# A nanobody against GhoS, replacement by replacement

An aspartate on a helix of GhoS, an antitoxin endoribonuclease from Burkholderiaceae, sat where the starting nanobody's three binding loops converged. Nearby lay more charged side chains, a hydrophobic patch and an exposed strand edge.

Target sequence: MAQFLTRVELHNATAADYEKLHTAMQQQKFSRTIPDDSGVRYHLPTAEYYSHGEIAANDVLELAKAAVRSIGKTASIITCNWTQAQWNGLPRA

Starting nanobody: QVQLQESGGGLVQAGGSLRLSCAASGRTSTIFSMGWFRQAPGKEREFVATIYRSGGSTYYTDSVKGRFTISRDNAKNTVYLQMNSLKPDDTAVYYCAARILFFGDSDSFFMEDYWGQGTQVTVSS

In silico complex, binder last:
Amino acid sequence: MAQFLTRVELHNATAADYEKLHTAMQQQKFSRTIPDDSGVRYHLPTAEYYSHGEIAANDVLELAKAAVRSIGKTASIITCNWTQAQWNGLPRA
Amino acid sequence: QVQLQESGGGLVQAGGSLRLSCAASGRTSTIFSMGWFRQAPGKEREFVATIYRSGGSTYYTDSVKGRFTISRDNAKNTVYLQMNSLKPDDTAVYYCAARILFFGDSDSFFMEDYWGQGTQVTVSS
């Protein structure tokens, strides 16, 4: 099972546009929380999303692109398939 | 639950063109992407091109960029591969593939692949 972090930066966007983005990404089954090794989840920074599965990174990117399109915006997007993630200062969900 | 039928293969001289078609039937509304793979004798099946249902993004393997174009007719649930400037190295059985995306309970993604029977493309020098 591969794990992914996706970061979205909307172009020409307001705070309200980011709220629409969060909803659209959730509809594509992305999560705004990331689990540690024990399954405890933490809130990711704004416009960062977690996903996992038997899927390639470019497919995850295409799902994020679809979410951005659904709110009528364009964005800079990066998706990383990662094997280790570390963090500091993330609030527990 | 998805069936794929390829057509359009054949024998062509180097520098020539062919257009492959792949018609999808069954539960086609669940298709996430469709594409083409090829397998030459004694080699593993390799990716050629894909087109995504949402947004129509396309991707190609490096060796076919600029020569092959994938396109889609959503009304007919059919994808096409226009192959121009064909080389002997393009000789292979070409397989149509459809990928179905399934969601798990939360933040999990799964793909299921469906394959056609293949169509032979032979490029002579």

Nothing here was measured: every structure was computed, and each outcome is a judgment of a predicted interface. Numbering is sequential along each chain, with no antibody scheme applied, and replacements always refer to the binder.

The aspartate was target D59, contacted by binder F32 in CDR1, Y52 in CDR2, and R99 and M111 in CDR3. CDR2 also reached along the helix to target E62, K65 and R69, while CDR3 paired with the strand at target H52 and E54. Each trial was built on the running best and compared with it.

## Trial 1: F109I

In CDR3, F109 rested against target K29, F30, S51, I55, V60 and L63, its backbone hydrogen-bonded to H52 and E54. Isoleucine here was expected to enhance affinity, and this design became the running best.

I109 kept the backbone pairing and the contacts with K29, I55 and L63. Binder D107 also traded its salt bridge with target R41 for one with K29. A smaller hydrophobic side chain may have let the loop settle more comfortably, despite touching less of the target.

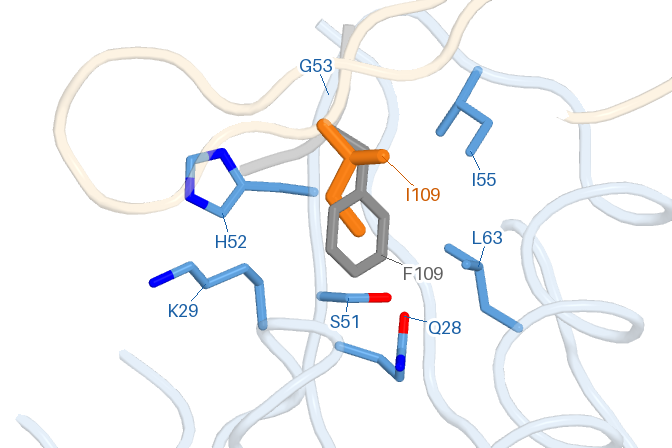
F109I near target K29, H52, I55 and L63, with the old side chain gray, the new one orange and target residues blue. The close-ups each come from a single predicted structure, whose polar contacts are dashed; some don't hold up in repeat predictions, and the text doesn't count them.

## Trial 2: S57W + M111F

S57 in CDR2 hydrogen-bonded to target E62 and K65, and M111 in CDR3 lay against I55 and D59. The pair of aromatic replacements was expected to reduce affinity and was dropped.

W57 leaned on K65, A66 and R69 without the serine's hydrogen bonds, F111 kept only I55, and binder S54 lost a hydrogen bond to R69. Added bulk probably compensated poorly for lost polar bonds, though either replacement could have been responsible.

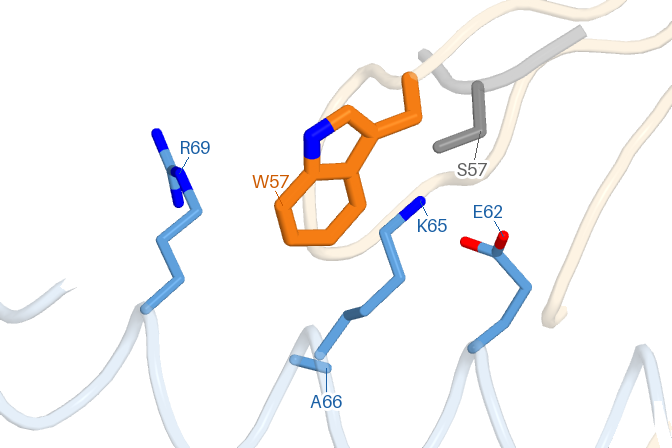
S57W beside target E62, K65, A66 and R69.

## Trial 3: F32L + R99K

F32 covered target D59 and L63, while R99 formed a salt bridge with D59. With leucine and lysine in their places, predicted affinity was essentially unchanged, so the running best stood.

L32 touched D59 but not L63, and K99 preserved the salt bridge. Binder S54 lost a hydrogen bond to R69. Both replacements conserved the side chain's character, which may explain the tolerance.

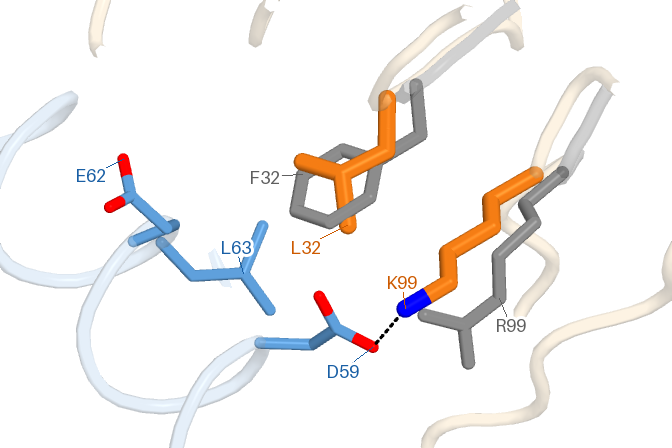
F32L + R99K with target D59, E62 and L63.

## Trial 4: S54E + S57H

Both CDR2 serines made hydrogen bonds, S54 to target R69 and S57 to E62 and K65. Replacing them was expected to reduce affinity sharply, and neither change was kept.

E54 of the binder formed a salt bridge with R69, and binder Y59 gained a hydrogen bond to K65, but H57 merely rested against K65. An exposed salt bridge often earns little because water already satisfies both charges, and this one may not have offset the serine bonds.

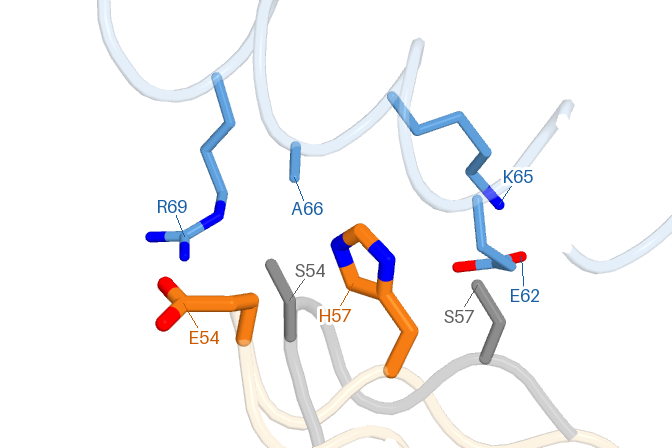
S54E + S57H facing target E62, K65 and R69.

## Trial 5: L101Y + D107Y

Within CDR3, L101 touched target L63, and D107 lay against K29 in a salt bridge. A large reduction in affinity was expected from the two tyrosines, which were discarded.

Y101 still reached L63, whereas Y107 only grazed K29. Losing the charge pair was a plausible cause, although the larger side chain at 101 could also have contributed.

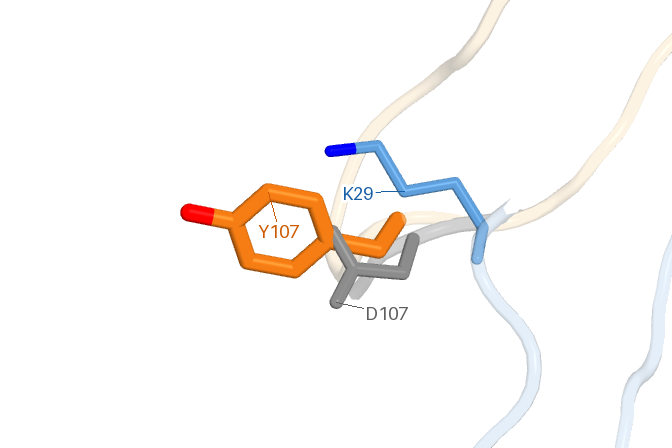
D107Y next to target K29.

## Trial 6: G55V + S106D

G55 in CDR2 hardly reached target R69, and S106 in CDR3 made a backbone hydrogen bond to H52. These replacements were expected to enhance affinity, and both entered the running best.

V55 nestled against K65 and A66 and hydrogen-bonded to R69 through its backbone, while binder S54 gave up a bond to R69. D106 kept the backbone bond and added contact with H52. Both seemed to fill unused space, so the credit could not be divided.

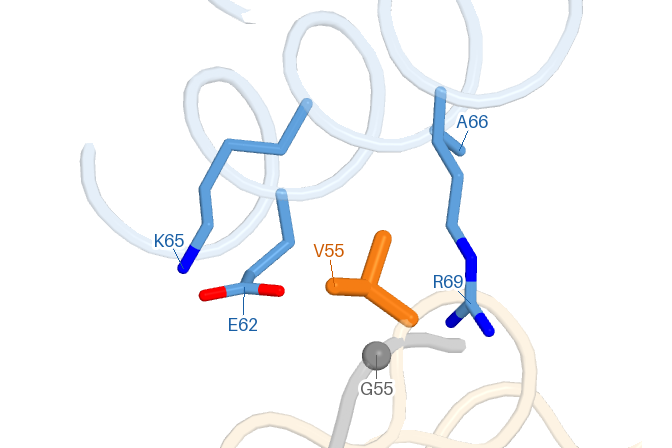
G55V alongside target K65, A66 and R69.

## Trial 7: Y59F + D106G

Binder Y59 in CDR2 hydrogen-bonded to target E62 and K65, and D106 sat against H52. Trimming both was expected to reduce affinity, leaving the running best in place.

Without a hydroxyl, F59 only brushed N58 and E62. G106 retained just its backbone bond to H52, and binder M111 lost a backbone bond to target E54. The missing hydroxyl and a more flexible CDR3 were both likely costs.

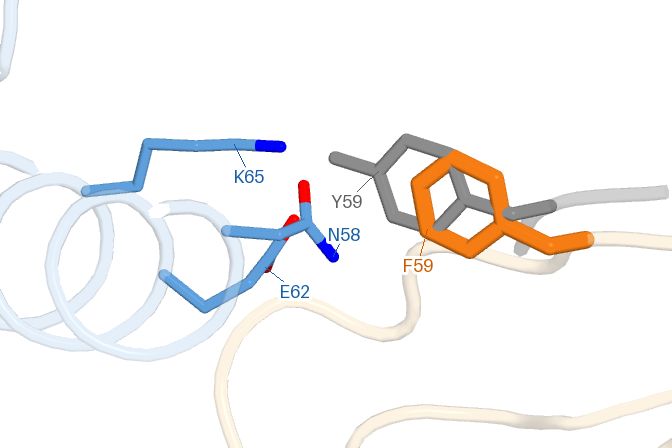
Y59F near target N58, E62 and K65.

## Trial 8: S108R + I109N

S108 skimmed target M1, H52 and G53, while I109 contacted K29, I55 and L63 and paired with the strand. This combination was expected to reduce affinity greatly and was set aside.

R108 lay against H52. N109 kept the strand pairing and I55 and added a hydrogen bond to the H52 backbone, but lost K29 and L63. A small polar amide probably suited this hydrophobic patch poorly, though the arginine's share was unknown.

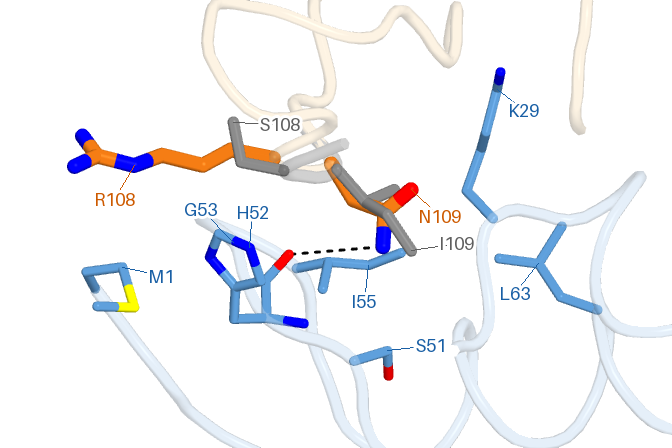
S108R + I109N with target K29, H52, I55 and L63.

## Trial 9: S33K + F103Y

S33 in CDR1 had no persistent target contact, and F103 in CDR3 leaned on target K29. The prediction was for enhanced affinity, and both replacements were carried forward.

K33 formed a salt bridge with D59, joining binder R99, while Y103 stayed on K29. Some contacts faded, including the hydrogen bond from binder Y52 to N58 and the contact of I109 with L63. The new charge pair was the most visible explanation, but it was never tested alone.

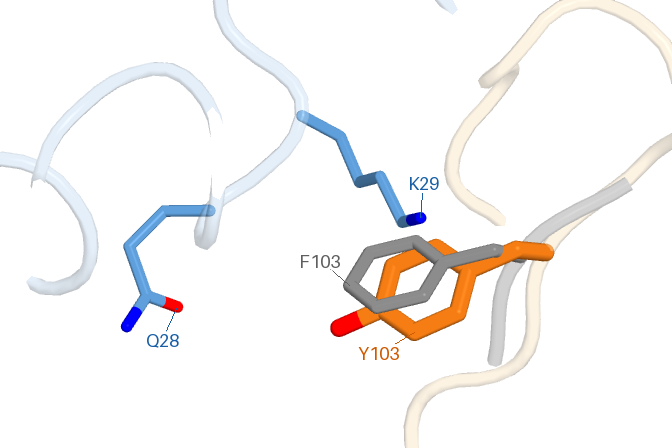
F103Y beside target Q28 and K29.

## Trial 10: F32G

The F32 ring still covered target D59 and L63. Removing it was expected to reduce affinity, so phenylalanine stayed.

G32 made no lasting contact. Binder Y52 regained N58 and I109 regained L63, but S54 lost its backbone bond to R69 and D106 loosened against H52. This single replacement suggested that the helix needed a side chain covering it here.

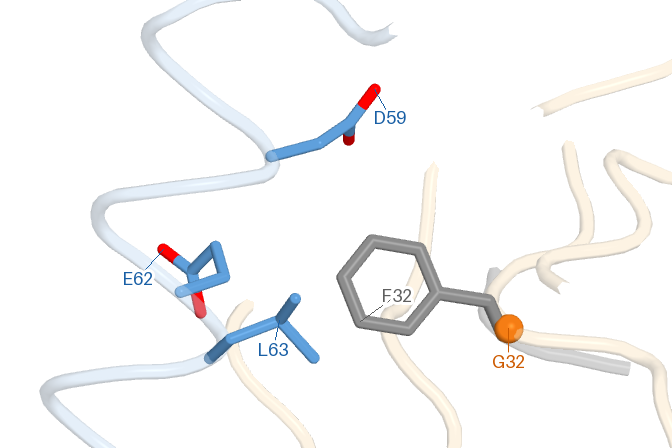
F32G opposite target D59, E62 and L63.

## Trial 11: S57P

S57 again started out hydrogen-bonded to target E62 and K65. Proline was expected to reduce affinity markedly and was not adopted.

P57 held no stable contact, binder V55 came away from K65 and A66, and S54 lost its backbone bond to R69. Proline lacks a hydroxyl and restricts the backbone, so it probably both removed the serine's bonds and distorted CDR2.

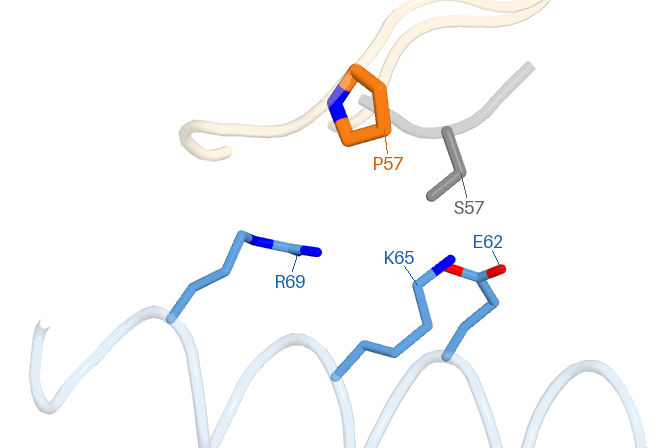
S57P near target E62, K65 and R69.

## Trial 12: F32L + S54A

F32 lay over target D59 and L63, and S54 held R69 through its backbone. Together, the smaller side chains were expected to enhance affinity, giving a new running best.

L32 touched both D59 and L63 this time, A54 preserved the backbone bond, and binder Y52 recovered its hydrogen bond to N58. The serine hydroxyl appeared dispensable. Since F32L had also been part of a neutral pair in trial 3, the gain may have come from alanine or from the altered surroundings.

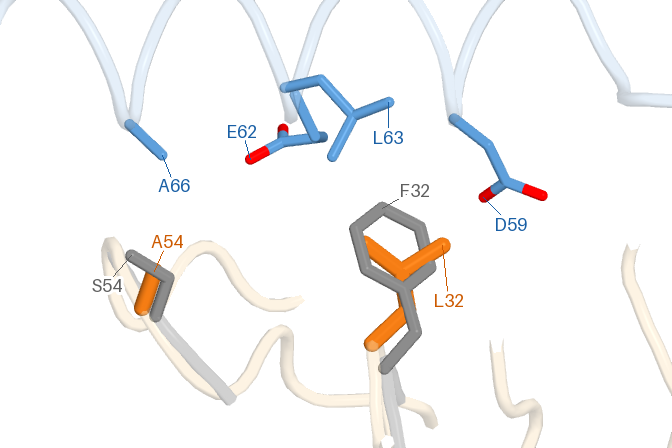
F32L + S54A with target D59, E62, L63 and A66.

## Trial 13: F110S + M111L

In CDR3, F110 rested on target M1 and E54, and M111 on I55. Reduced affinity was expected for this pair, and it went no further.

S110 scarcely reached E54, while L111 kept I55. Binder R99 also lost its salt bridge with D59. The loss of aromatic cover, of that bridge, or of both could account for the result.

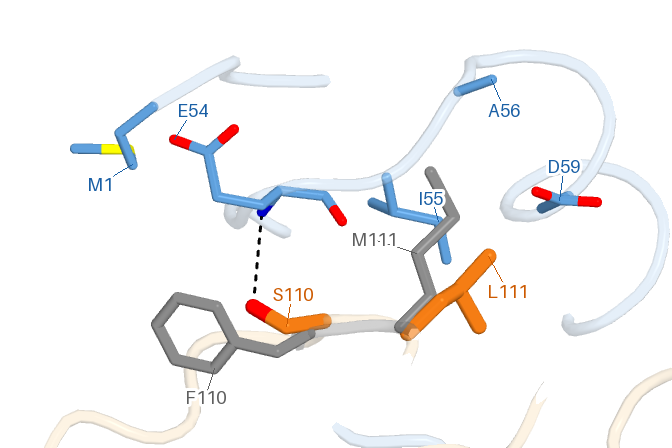
F110S + M111L near target M1, E54, I55 and D59.

## Trial 14: I109R

I109 touched target K29 and I55 while pairing with H52 and E54. Arginine was expected to reduce affinity, so isoleucine remained.

R109 kept the pairing, reached F30, I55 and L63, and hydrogen-bonded to S51 and the Q28 backbone. These richer contacts did not explain the decline. Partly burying a charge in a hydrophobic patch may have cost more than the new bonds repaid.

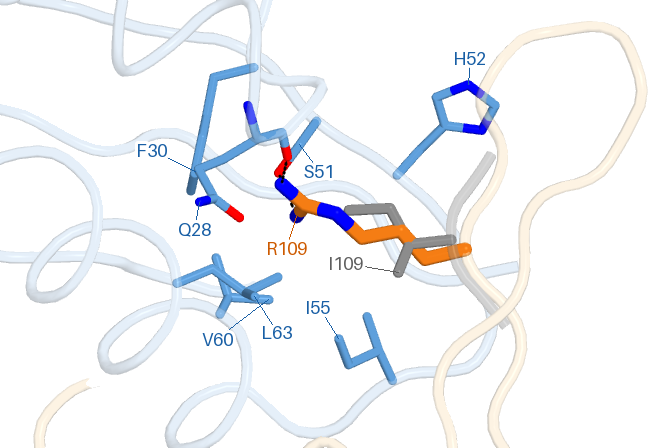
I109R among target Q28, F30, S51, I55 and L63.

## Trial 15: G56L + R99G

G56 in CDR2 lay at the fringe of target R69, and R99 was salt-bridged to D59. The replacements were expected to reduce affinity steeply and were abandoned.

The binder shifted on the target, neither new residue made a consistent contact, and A54 lost its backbone bond to R69. R99 may have anchored the pose, or the CDR2 turn may have needed glycine's flexibility.

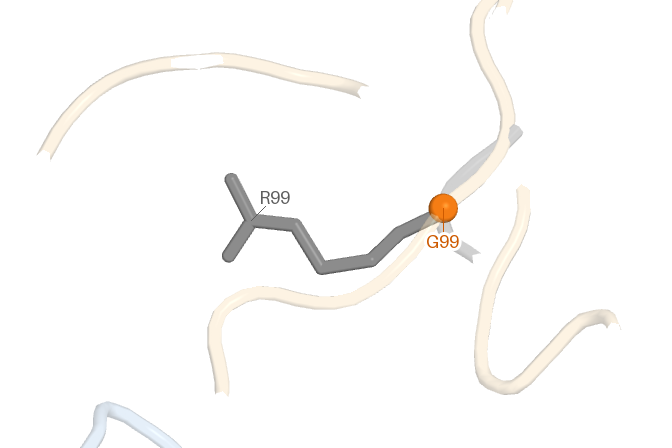
R99G with the old binder laid onto the new pose, where no target residue is close enough to be drawn.

## Trial 16: S57H + Y59K

Binder S57 hydrogen-bonded to target E62 and K65, and binder Y59 to E62. Exchanging both was expected to reduce affinity, and the running best was retained.

H57 bonded to E62 but not K65. K59 formed no salt bridge with E62 and only grazed N58, while binder Y52 lost its bond to N58 and some contact with target D59. This polar network apparently depended on geometry as much as on charge.

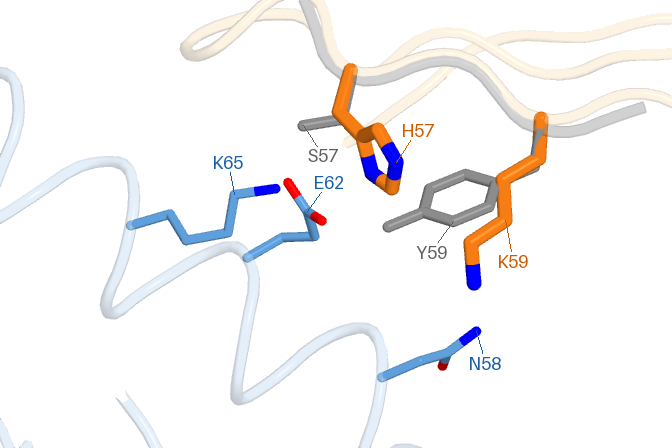
S57H + Y59K facing target N58, E62 and K65.

## The resulting design

The overall best came from trial 12 and carried F32L + S33K + S54A + G55V + F103Y + S106D + F109I. Its interface was confidently modelled, and it was expected to enhance affinity greatly over the start.

Final nanobody: QVQLQESGGGLVQAGGSLRLSCAASGRTSTILKMGWFRQAPGKEREFVATIYRAVGSTYYTDSVKGRFTISRDNAKNTVYLQMNSLKPDDTAVYYCAARILFYGDDDSIFMEDYWGQGTQVTVSS

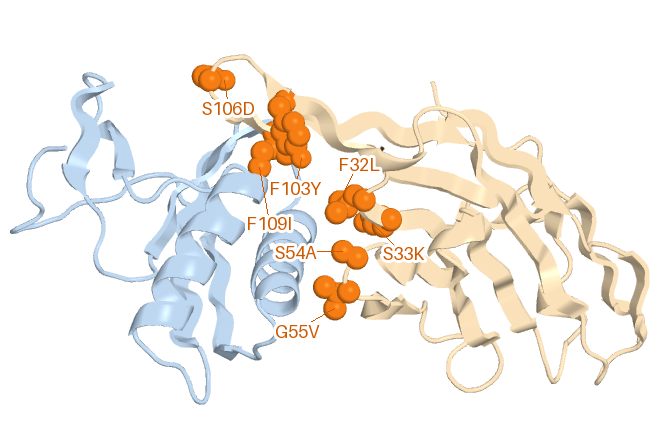
The final complex, with the target pale blue, the binder pale orange and side chains that differ from the start as orange spheres.

## What GhoS wants from a binder

Around target D59, the predictions favored positive side chains at binder 33 and 99, with leucine or phenylalanine at 32 also covering L63. Along the helix, they favored hydrogen bonds from binder Y52, S57 and Y59, alanine at 54 and valine at 55.

In CDR3, they favored a compact hydrophobic residue at 109, with its backbone paired to target H52 and E54. The preferred design also had aspartates at 106 and 107, facing target H52 and K29, and aromatic rings at 103 and 110, although these positions were only changed in pairs.

The clearest things to avoid, according to the predictions, were glycine at 32, proline at 57 and arginine at 109. Paired trials also cautioned against bulk at 57, a polar residue at 109, and removing the charge at 99 or 107 or the hydroxyl at 59.